# Side-chain swaps in a minibinder against bacterial chorismate mutase

The target was a bacterial chorismate mutase: MKSPEDCSNMQEIRAAIDSIDEEVVQLLGKRFAYVKAAAKFKTSEKDVQAPERFRAMLQQRRQWAEAAGLSPDAIEKMYTDLVKHFIEEEMKHWQSR

The starting design was an 83-residue minibinder: SEELIRAFNATESAVSRMFSGGEPNPISSYEGLVKGYQYLVDQLEELKANGEITEEEEDMLAWNRLMKDALEEYVAQLKAAQQ

A model of the two together, with the target as the first chain:
Amino acid sequence: MKSPEDCSNMQEIRAAIDSIDEEVVQLLGKRFAYVKAAAKFKTSEKDVQAPERFRAMLQQRRQWAEAAGLSPDAIEKMYTDLVKHFIEEEMKHWQSR
Amino acid sequence: SEELIRAFNATESAVSRMFSGGEPNPISSYEGLVKGYQYLVDQLEELKANGEITEEEEDMLAWNRLMKDALEEYVAQLKAAQQ
Repeated sequence: MKSPEDCSNMQEIRAAIDSIDEEVVQLLGKRFAYVKAAAKFKTSEKDVQAPERFRAMLQQRRQWAEAAGLSPDAIEKMYTDLVKHFIEEEMKHWQSR
Repeated sequence: SEELIRAFNATESAVSRMFSGGEPNPISSYEGLVKGYQYLVDQLEELKANGEITEEEEDMLAWNRLMKDALEEYVAQLKAAQQ
């Protein structure tokens, strides 16, 4: 894959971005597999520490975003939406049990 | 505050029971959960607006907003499937 500086036209840029995005989607799928696997370790009891864990998770992703040259606010929003989506998917999974 | 903590614990316990049970739940039960989270969000937002919110309550606010939004989307999906 050519570096950004070595691309000669938009087709080369789009191809590089498409290749990266394919890898990102595959990693998100892998991530979701672990989220699903975690369900068997959860109990029916309330989880009073979920707010703190959620905040800590977002703060860590913000730190990673900054180190990668990305907006911490944009990455925090992305992970917030991702977590919301997977909670919705878990709700569907619980219903079908 | 103690009242908000008790309300949060009750709502989270209800979520755990509903999604851990073997029987399907009616849409009205999920709508009840949305109302529970909405109540918590409203109370916590008032505390924030008044400058009275604690750090722990800010974490609760963020989490309750996420849960409310997720449940609202799920209810919408269930209603669309019934049409």

Nothing here was measured at the bench; both the structures and the outcomes are computed predictions.

The site was mostly helical. The binder's third helix lay across a nonpolar strip formed by target Pro51, Phe54, Ile87 and Met91, bordered by charged Arg55, Lys84 and Glu88. Its first helix reached target Trp94 and the loop around target Ser44, while its second met target Gln95. Each round was made from, and compared with, the best design so far, called the incumbent.

## Round 1: p.Glu73Asp/p.Tyr74Phe

These third-helix swaps gave a better predicted binder, which became the incumbent. Binder Asp73 remained near the like-charged target Glu88 but gained a salt bridge to target Lys84. Binder Phe74 kept the tyrosine's packing against target Met91 and Lys92 and added Gln95. Elsewhere, backbone hydrogen bonds to target Trp94 and Gln95 appeared. Either the shorter acid or the less polar ring could have been responsible.

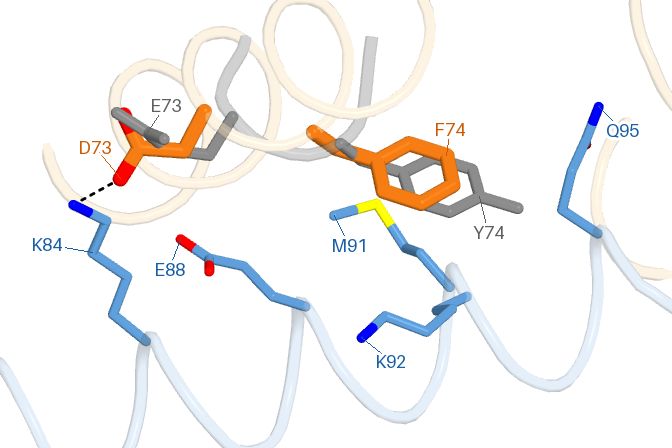
Swaps p.Glu73Asp/p.Tyr74Phe, old side chains in gray and new in orange, with target Lys84, Glu88, Met91, Lys92 and Gln95 in blue. Here and below, any dashes link polar atoms that lie close in one sampled model; a bond that most other predictions lack is treated as absent in the text.

## Round 2: p.Asp59Asn/p.Leu71Glu

This pair was expected to reduce affinity sharply. On the binder's third helix, Asp59 had formed a salt bridge with target Arg55, and Leu71 had rested against target Met91. The variant docked differently, with its Glu71 pairing with Arg55 and its Asn59 grazing target Lys42. Moving a negative charge to a formerly nonpolar position may have encouraged the rearrangement.

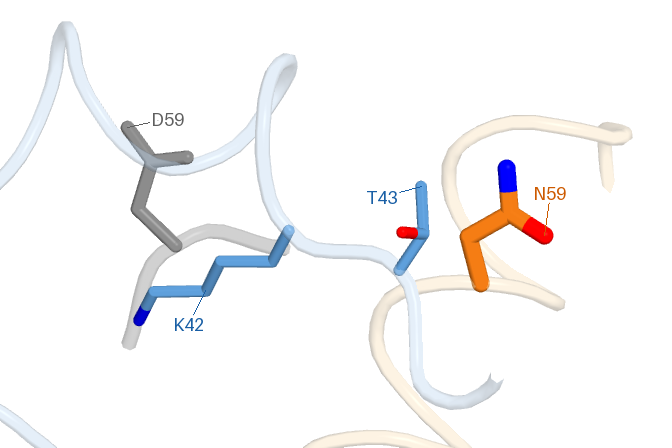
Swap p.Asp59Asn near target Lys42 and Thr43, with the old binder overlaid on the new pose.

## Round 3: p.Met60Ile

Predicted affinity was essentially unchanged, so the incumbent stayed. Methionine and isoleucine at this third-helix position both only brushed target Pro51, suggesting that little depended on their shape.

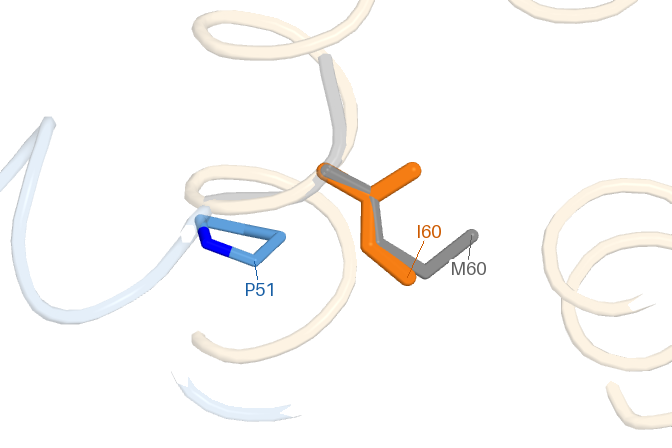
Swap p.Met60Ile beside target Pro51.

## Round 4: p.Asp69Asn

The variant was a comparable predicted binder and was not kept. Binder Asp69, on the third helix, had scarcely reached target Lys84 and Glu88, whereas neutral asparagine settled against Lys84. The charge seemed dispensable between these oppositely charged neighbors.

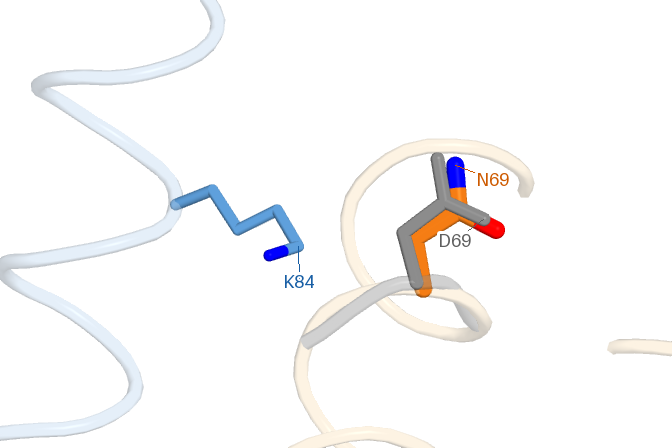
Swap p.Asp69Asn beside target Lys84.

## Round 5: p.Phe8Val/p.Asn9Ser/p.Glu55Asp

Together these made a poorer predicted binder. On the binder's first helix, Val8 lost the phenylalanine's contact with target Pro51, while position 9 made no lasting contact in either form. On its third helix, shortening Glu55 broke a salt bridge to target Arg55. Lost reach at position 8, position 55 or both was a plausible cause.

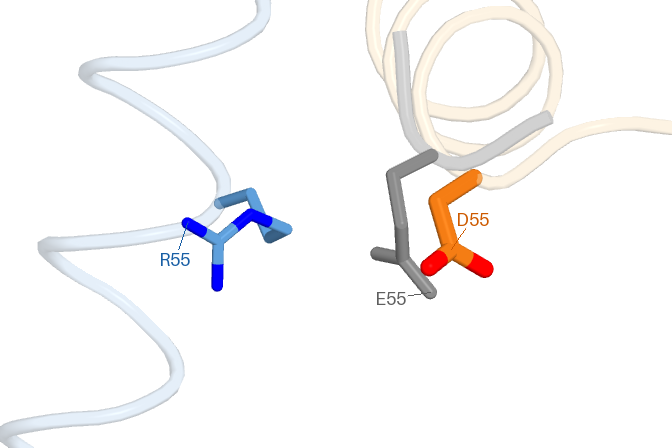
Swap p.Glu55Asp with target Arg55.

## Round 6: p.Ala62His/p.Leu66Gln

Expected affinity fell steeply. In the incumbent's third helix, Ala62 touched target Phe54, and Leu66 nestled among target Phe54, Val83, Lys84 and Ile87. The variant could not be placed reliably, so its contacts were unknown. Added bulk and polarity probably suited this largely hydrophobic patch poorly.

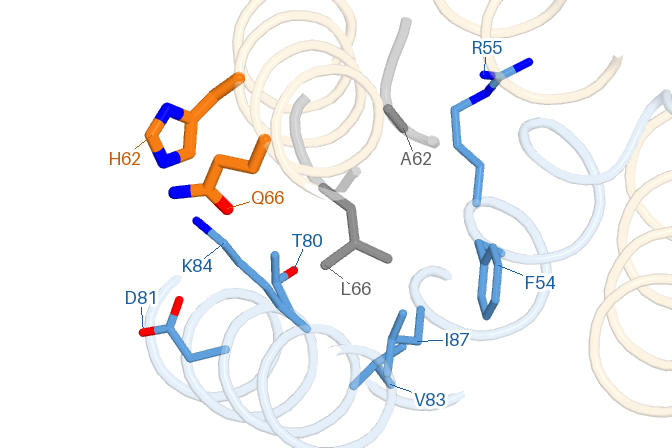
Swaps p.Ala62His/p.Leu66Gln with target Phe54, Arg55, Val83, Lys84 and Ile87.

## Round 7: p.Phe19Leu/p.Leu66Lys/p.Leu78Arg

The result was a much poorer predicted binder, with no dependable binding orientation. Previously, binder Phe19 had leaned on target Met91 and Trp94, while binder Leu78 only skimmed target Gln95. Putting a charge at binder position 66, facing the hydrophobic patch, was a likely liability, though it was not tested alone.

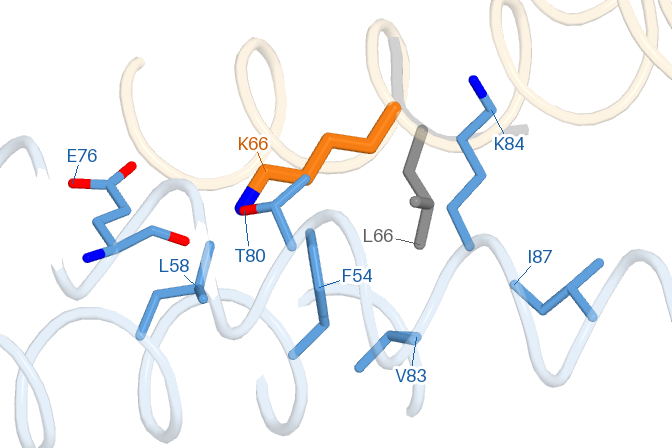
Swap p.Leu66Lys, overlaid on the earlier pose, among target Phe54, Val83, Lys84 and Ile87.

## Round 8: p.Met18Ala/p.Asn25His/p.Asp59Phe

These swaps were expected to reduce affinity. Binder Phe59 lay against target Pro51, Phe54 and Arg55, but the salt bridges from binder positions 55 and 59 to Arg55 disappeared. Hydrogen bonds to target Gln95 from binder loop position 25 and Tyr30 also went, while binder position 18 stayed marginal. New packing apparently could not repay the lost polar contacts.

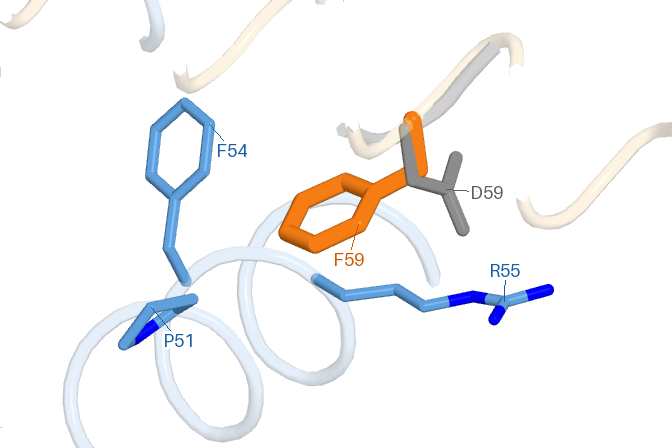
Swap p.Asp59Phe with target Pro51, Phe54 and Arg55, the old binder overlaid on the new pose.

## Round 9: p.Tyr30His/p.Asp59Phe

A far poorer predicted binder emerged. On the binder's second helix, His30 preserved the hydrogen bond to target Gln95 but not the tyrosine's packing. Binder Phe59 touched target Arg55 and Gln59, again without a salt bridge. This fitted a preference for an acid facing Arg55, although the histidine may have shared the blame.

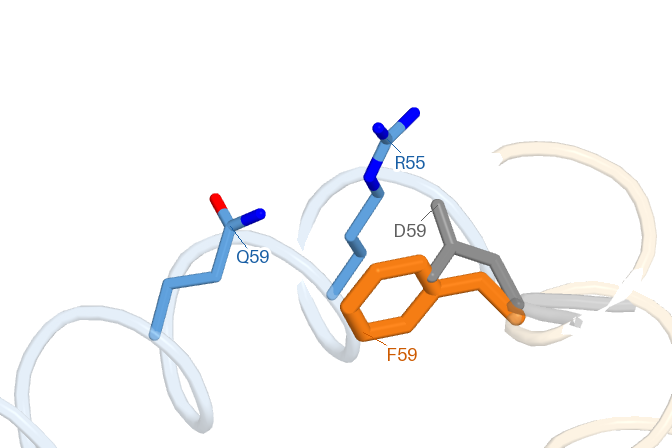
Swap p.Asp59Phe with target Arg55 and Gln59, the old binder overlaid on the new pose.

## Round 10: p.Asn9Leu/p.Pro24Gln/p.Ala62Trp

This combination was expected to reduce affinity greatly, and it yielded no trustworthy arrangement of the complex. Binder Asn9 and Pro24 had contributed little direct contact. Suspicion therefore fell on binder position 62, where tryptophan may have been too large for the space beside target Phe54.

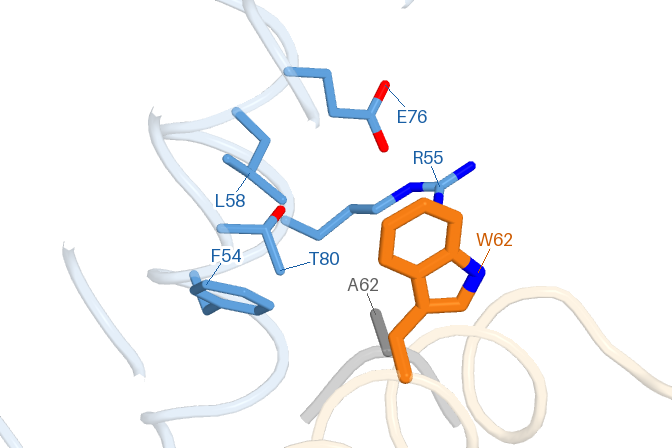
Swap p.Ala62Trp with target Phe54, Arg55, Leu58, Glu76 and Thr80.

## Round 11: p.Phe19Arg

This single swap produced a far better predicted binder and a new incumbent. On the binder's first helix, Phe19 had covered target Met91 and Trp94. Arginine kept the Trp94 contact, formed a salt bridge with target Glu90, and made a backbone hydrogen bond with target Arg97 in place of one with Trp94. The helix also gained contacts with target Glu45 and Lys46.

Arginine can lay its long stem against an aromatic ring while its tip reaches an acid. That combination seemed to outweigh any repulsion from nearby target Lys42.

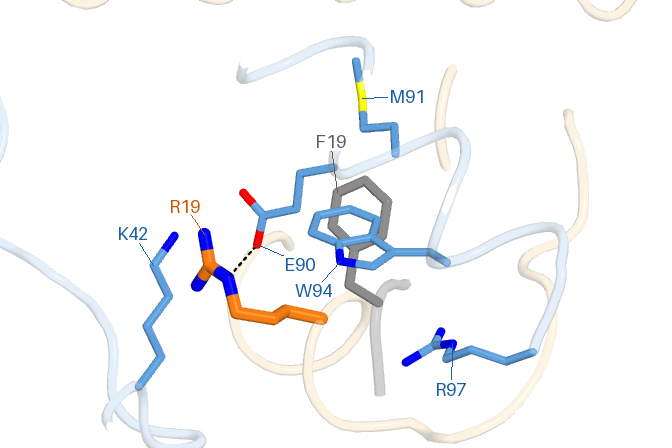
Swap p.Phe19Arg among target Lys42, Glu90, Met91, Trp94 and Arg97.

## Round 12: p.Met60Ile

On the new incumbent, this swap left expected affinity about level and was not retained. Binder Ile60 now sat more fully against target Pro51 than methionine had, but the closer contact brought no evident benefit.

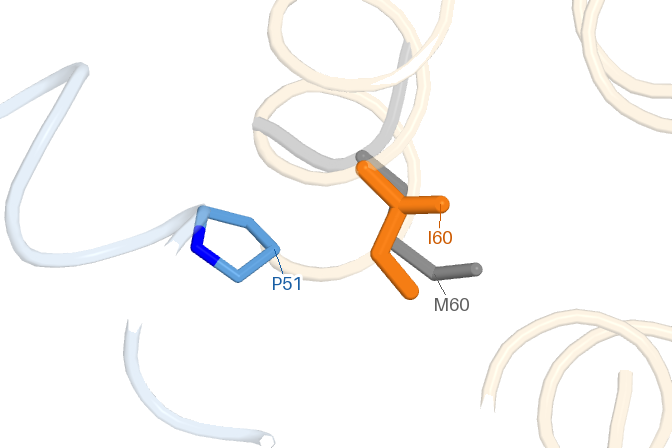
Swap p.Met60Ile next to target Pro51.

## Round 13: p.Tyr30Leu

Leucine here made a poorer predicted binder. Binder Tyr30 had spanned target Met91, Trp94 and Gln95 and hydrogen-bonded to Gln95, whereas leucine retained only Trp94. New contacts elsewhere did not compensate, suggesting that this surface favored a broad ring with a polar tip.

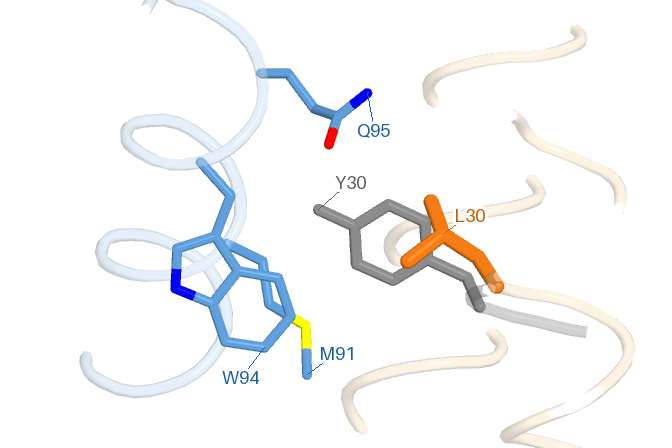
Swap p.Tyr30Leu with target Met91, Trp94 and Gln95.

## Round 14: p.Ser16Ala/p.Gly21Ala/p.Glu23Arg

The trio was expected to enhance affinity and was carried forward. Binder Ala16 stayed against target Ser44 and Glu45 but lost serine's hydrogen bond to the Glu45 backbone. Binder position 21 still grazed target Arg97, and loop position 23 kept its backbone hydrogen bond to that residue.

These contacts did not explain the gain. The alanines may have stabilized the first helix, but no variant separated the three swaps.

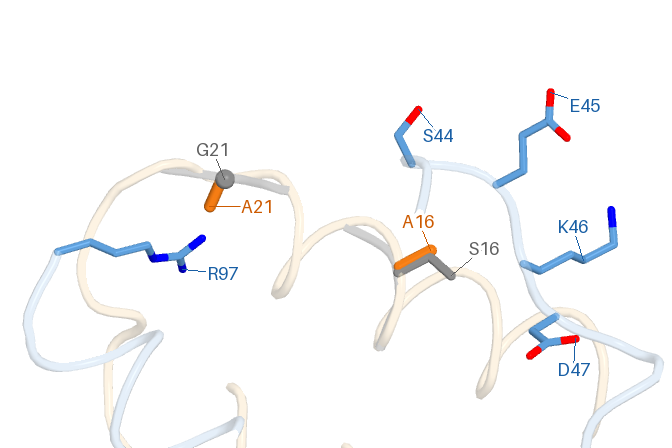
Swaps p.Ser16Ala/p.Gly21Ala with target Ser44, Glu45, Lys46, Asp47 and Arg97.

## Round 15: p.Arg19Tyr/p.Ala70Val

Predicted affinity dropped substantially. Binder Tyr19 contacted target Glu90, Met91 and Trp94 but could not reproduce arginine's salt bridge. On the third helix, binder Val70 reached target Lys84 and Met91 as well as Ile87, which alanine had already touched. Some first-helix packing was lost, so the missing charge, the extra bulk or both may have unsettled the fit.

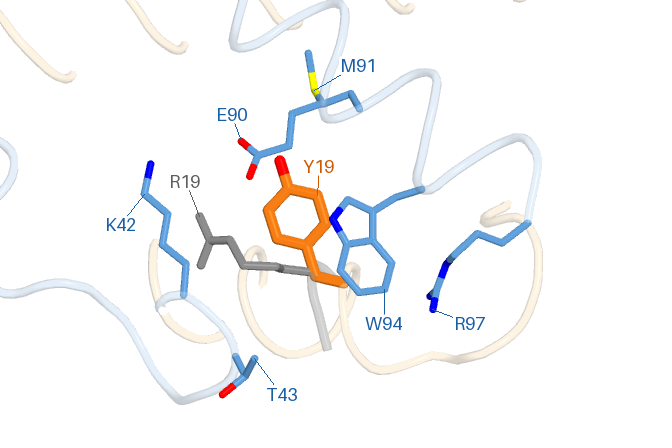
Swap p.Arg19Tyr among target Lys42, Glu90, Met91, Trp94 and Arg97.

## Round 16: p.Phe8Leu/p.Tyr30Phe

This variant was a much poorer predicted binder, and its placement was uncertain. Binder Phe8 had covered target Val48 and Pro51, while binder Tyr30 had hydrogen-bonded to target Gln95. Removing a ring from one and a hydroxyl from the other may have loosened separate anchors at once.

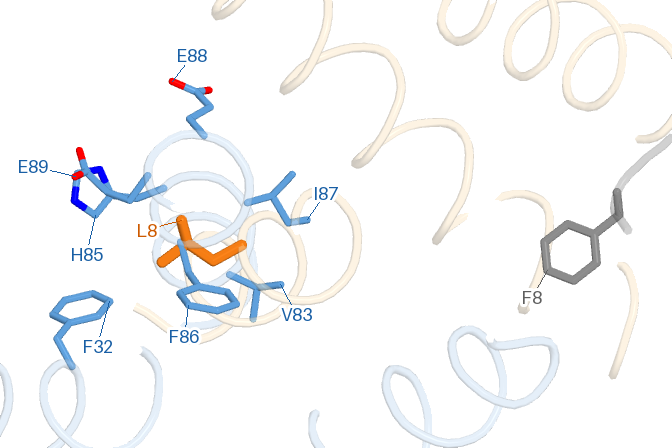
Swap p.Phe8Leu, overlaid on the earlier pose, with target Phe32, Val83, His85, Phe86, Ile87, Glu88 and Glu89.

## Round 17: p.Arg19Ile/p.Ala62Leu/p.Asp73Leu

A large reduction in affinity was expected from this set. Binder Ile19 still touched target Trp94, binder Leu62 met target Phe54 more fully, and binder Leu73 lay against target Glu88. However, the salt bridges from positions 19 and 73 vanished, along with backbone hydrogen bonds to target Arg97. A new pairing of binder Asp69 with target Lys84 apparently could not offset the losses.

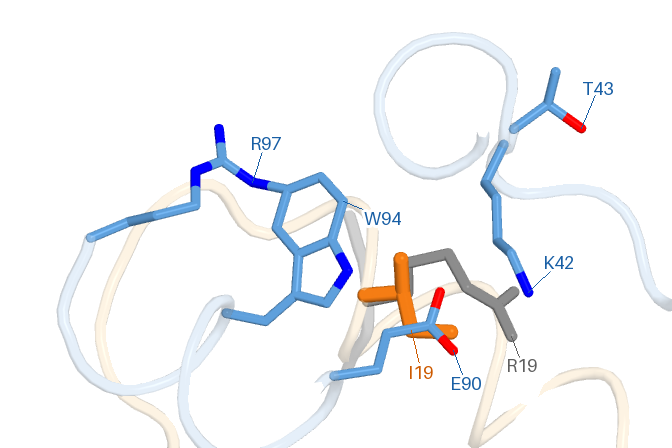
Swap p.Arg19Ile among target Lys42, Thr43, Glu90, Trp94 and Arg97.

## The final design and what the target favors

The best design came from round 14 and carried p.Ser16Ala/p.Phe19Arg/p.Gly21Ala/p.Glu23Arg/p.Glu73Asp/p.Tyr74Phe. It was a far better predicted binder than the start, with a confidently modelled interface.

Its sequence was: SEELIRAFNATESAVARMRSAGRPNPISSYEGLVKGYQYLVDQLEELKANGEITEEEEDMLAWNRLMKDALEDFVAQLKAAQQ

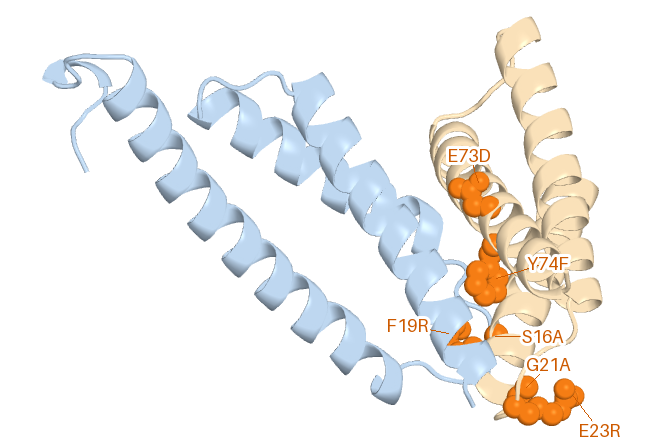
The final complex, with the target pale blue, the binder pale orange and side chains differing from the start as orange spheres.

The predictions favored a nonpolar core, with binder Phe8, Trp63, Leu66, Met67, Leu71 and Phe74 covering target Pro51, Phe54, Ile87 and Met91. Around it they favored matched polar partners. Single swaps supported binder Arg19, facing target Glu90 and Trp94, and binder Tyr30, facing target Gln95. Combined swaps pointed less directly to binder Glu55 and Asp59 opposite target Arg55, and binder Asp73 opposite target Lys84.

Binder positions 60 and 69 tolerated the conservative swaps tried. The predictions argued against enlarging binder Ala62 or Ala70, making Leu66 polar, shrinking Phe8 or trading salt bridges for nonpolar contact, although each of these warnings rested on swaps made in combination.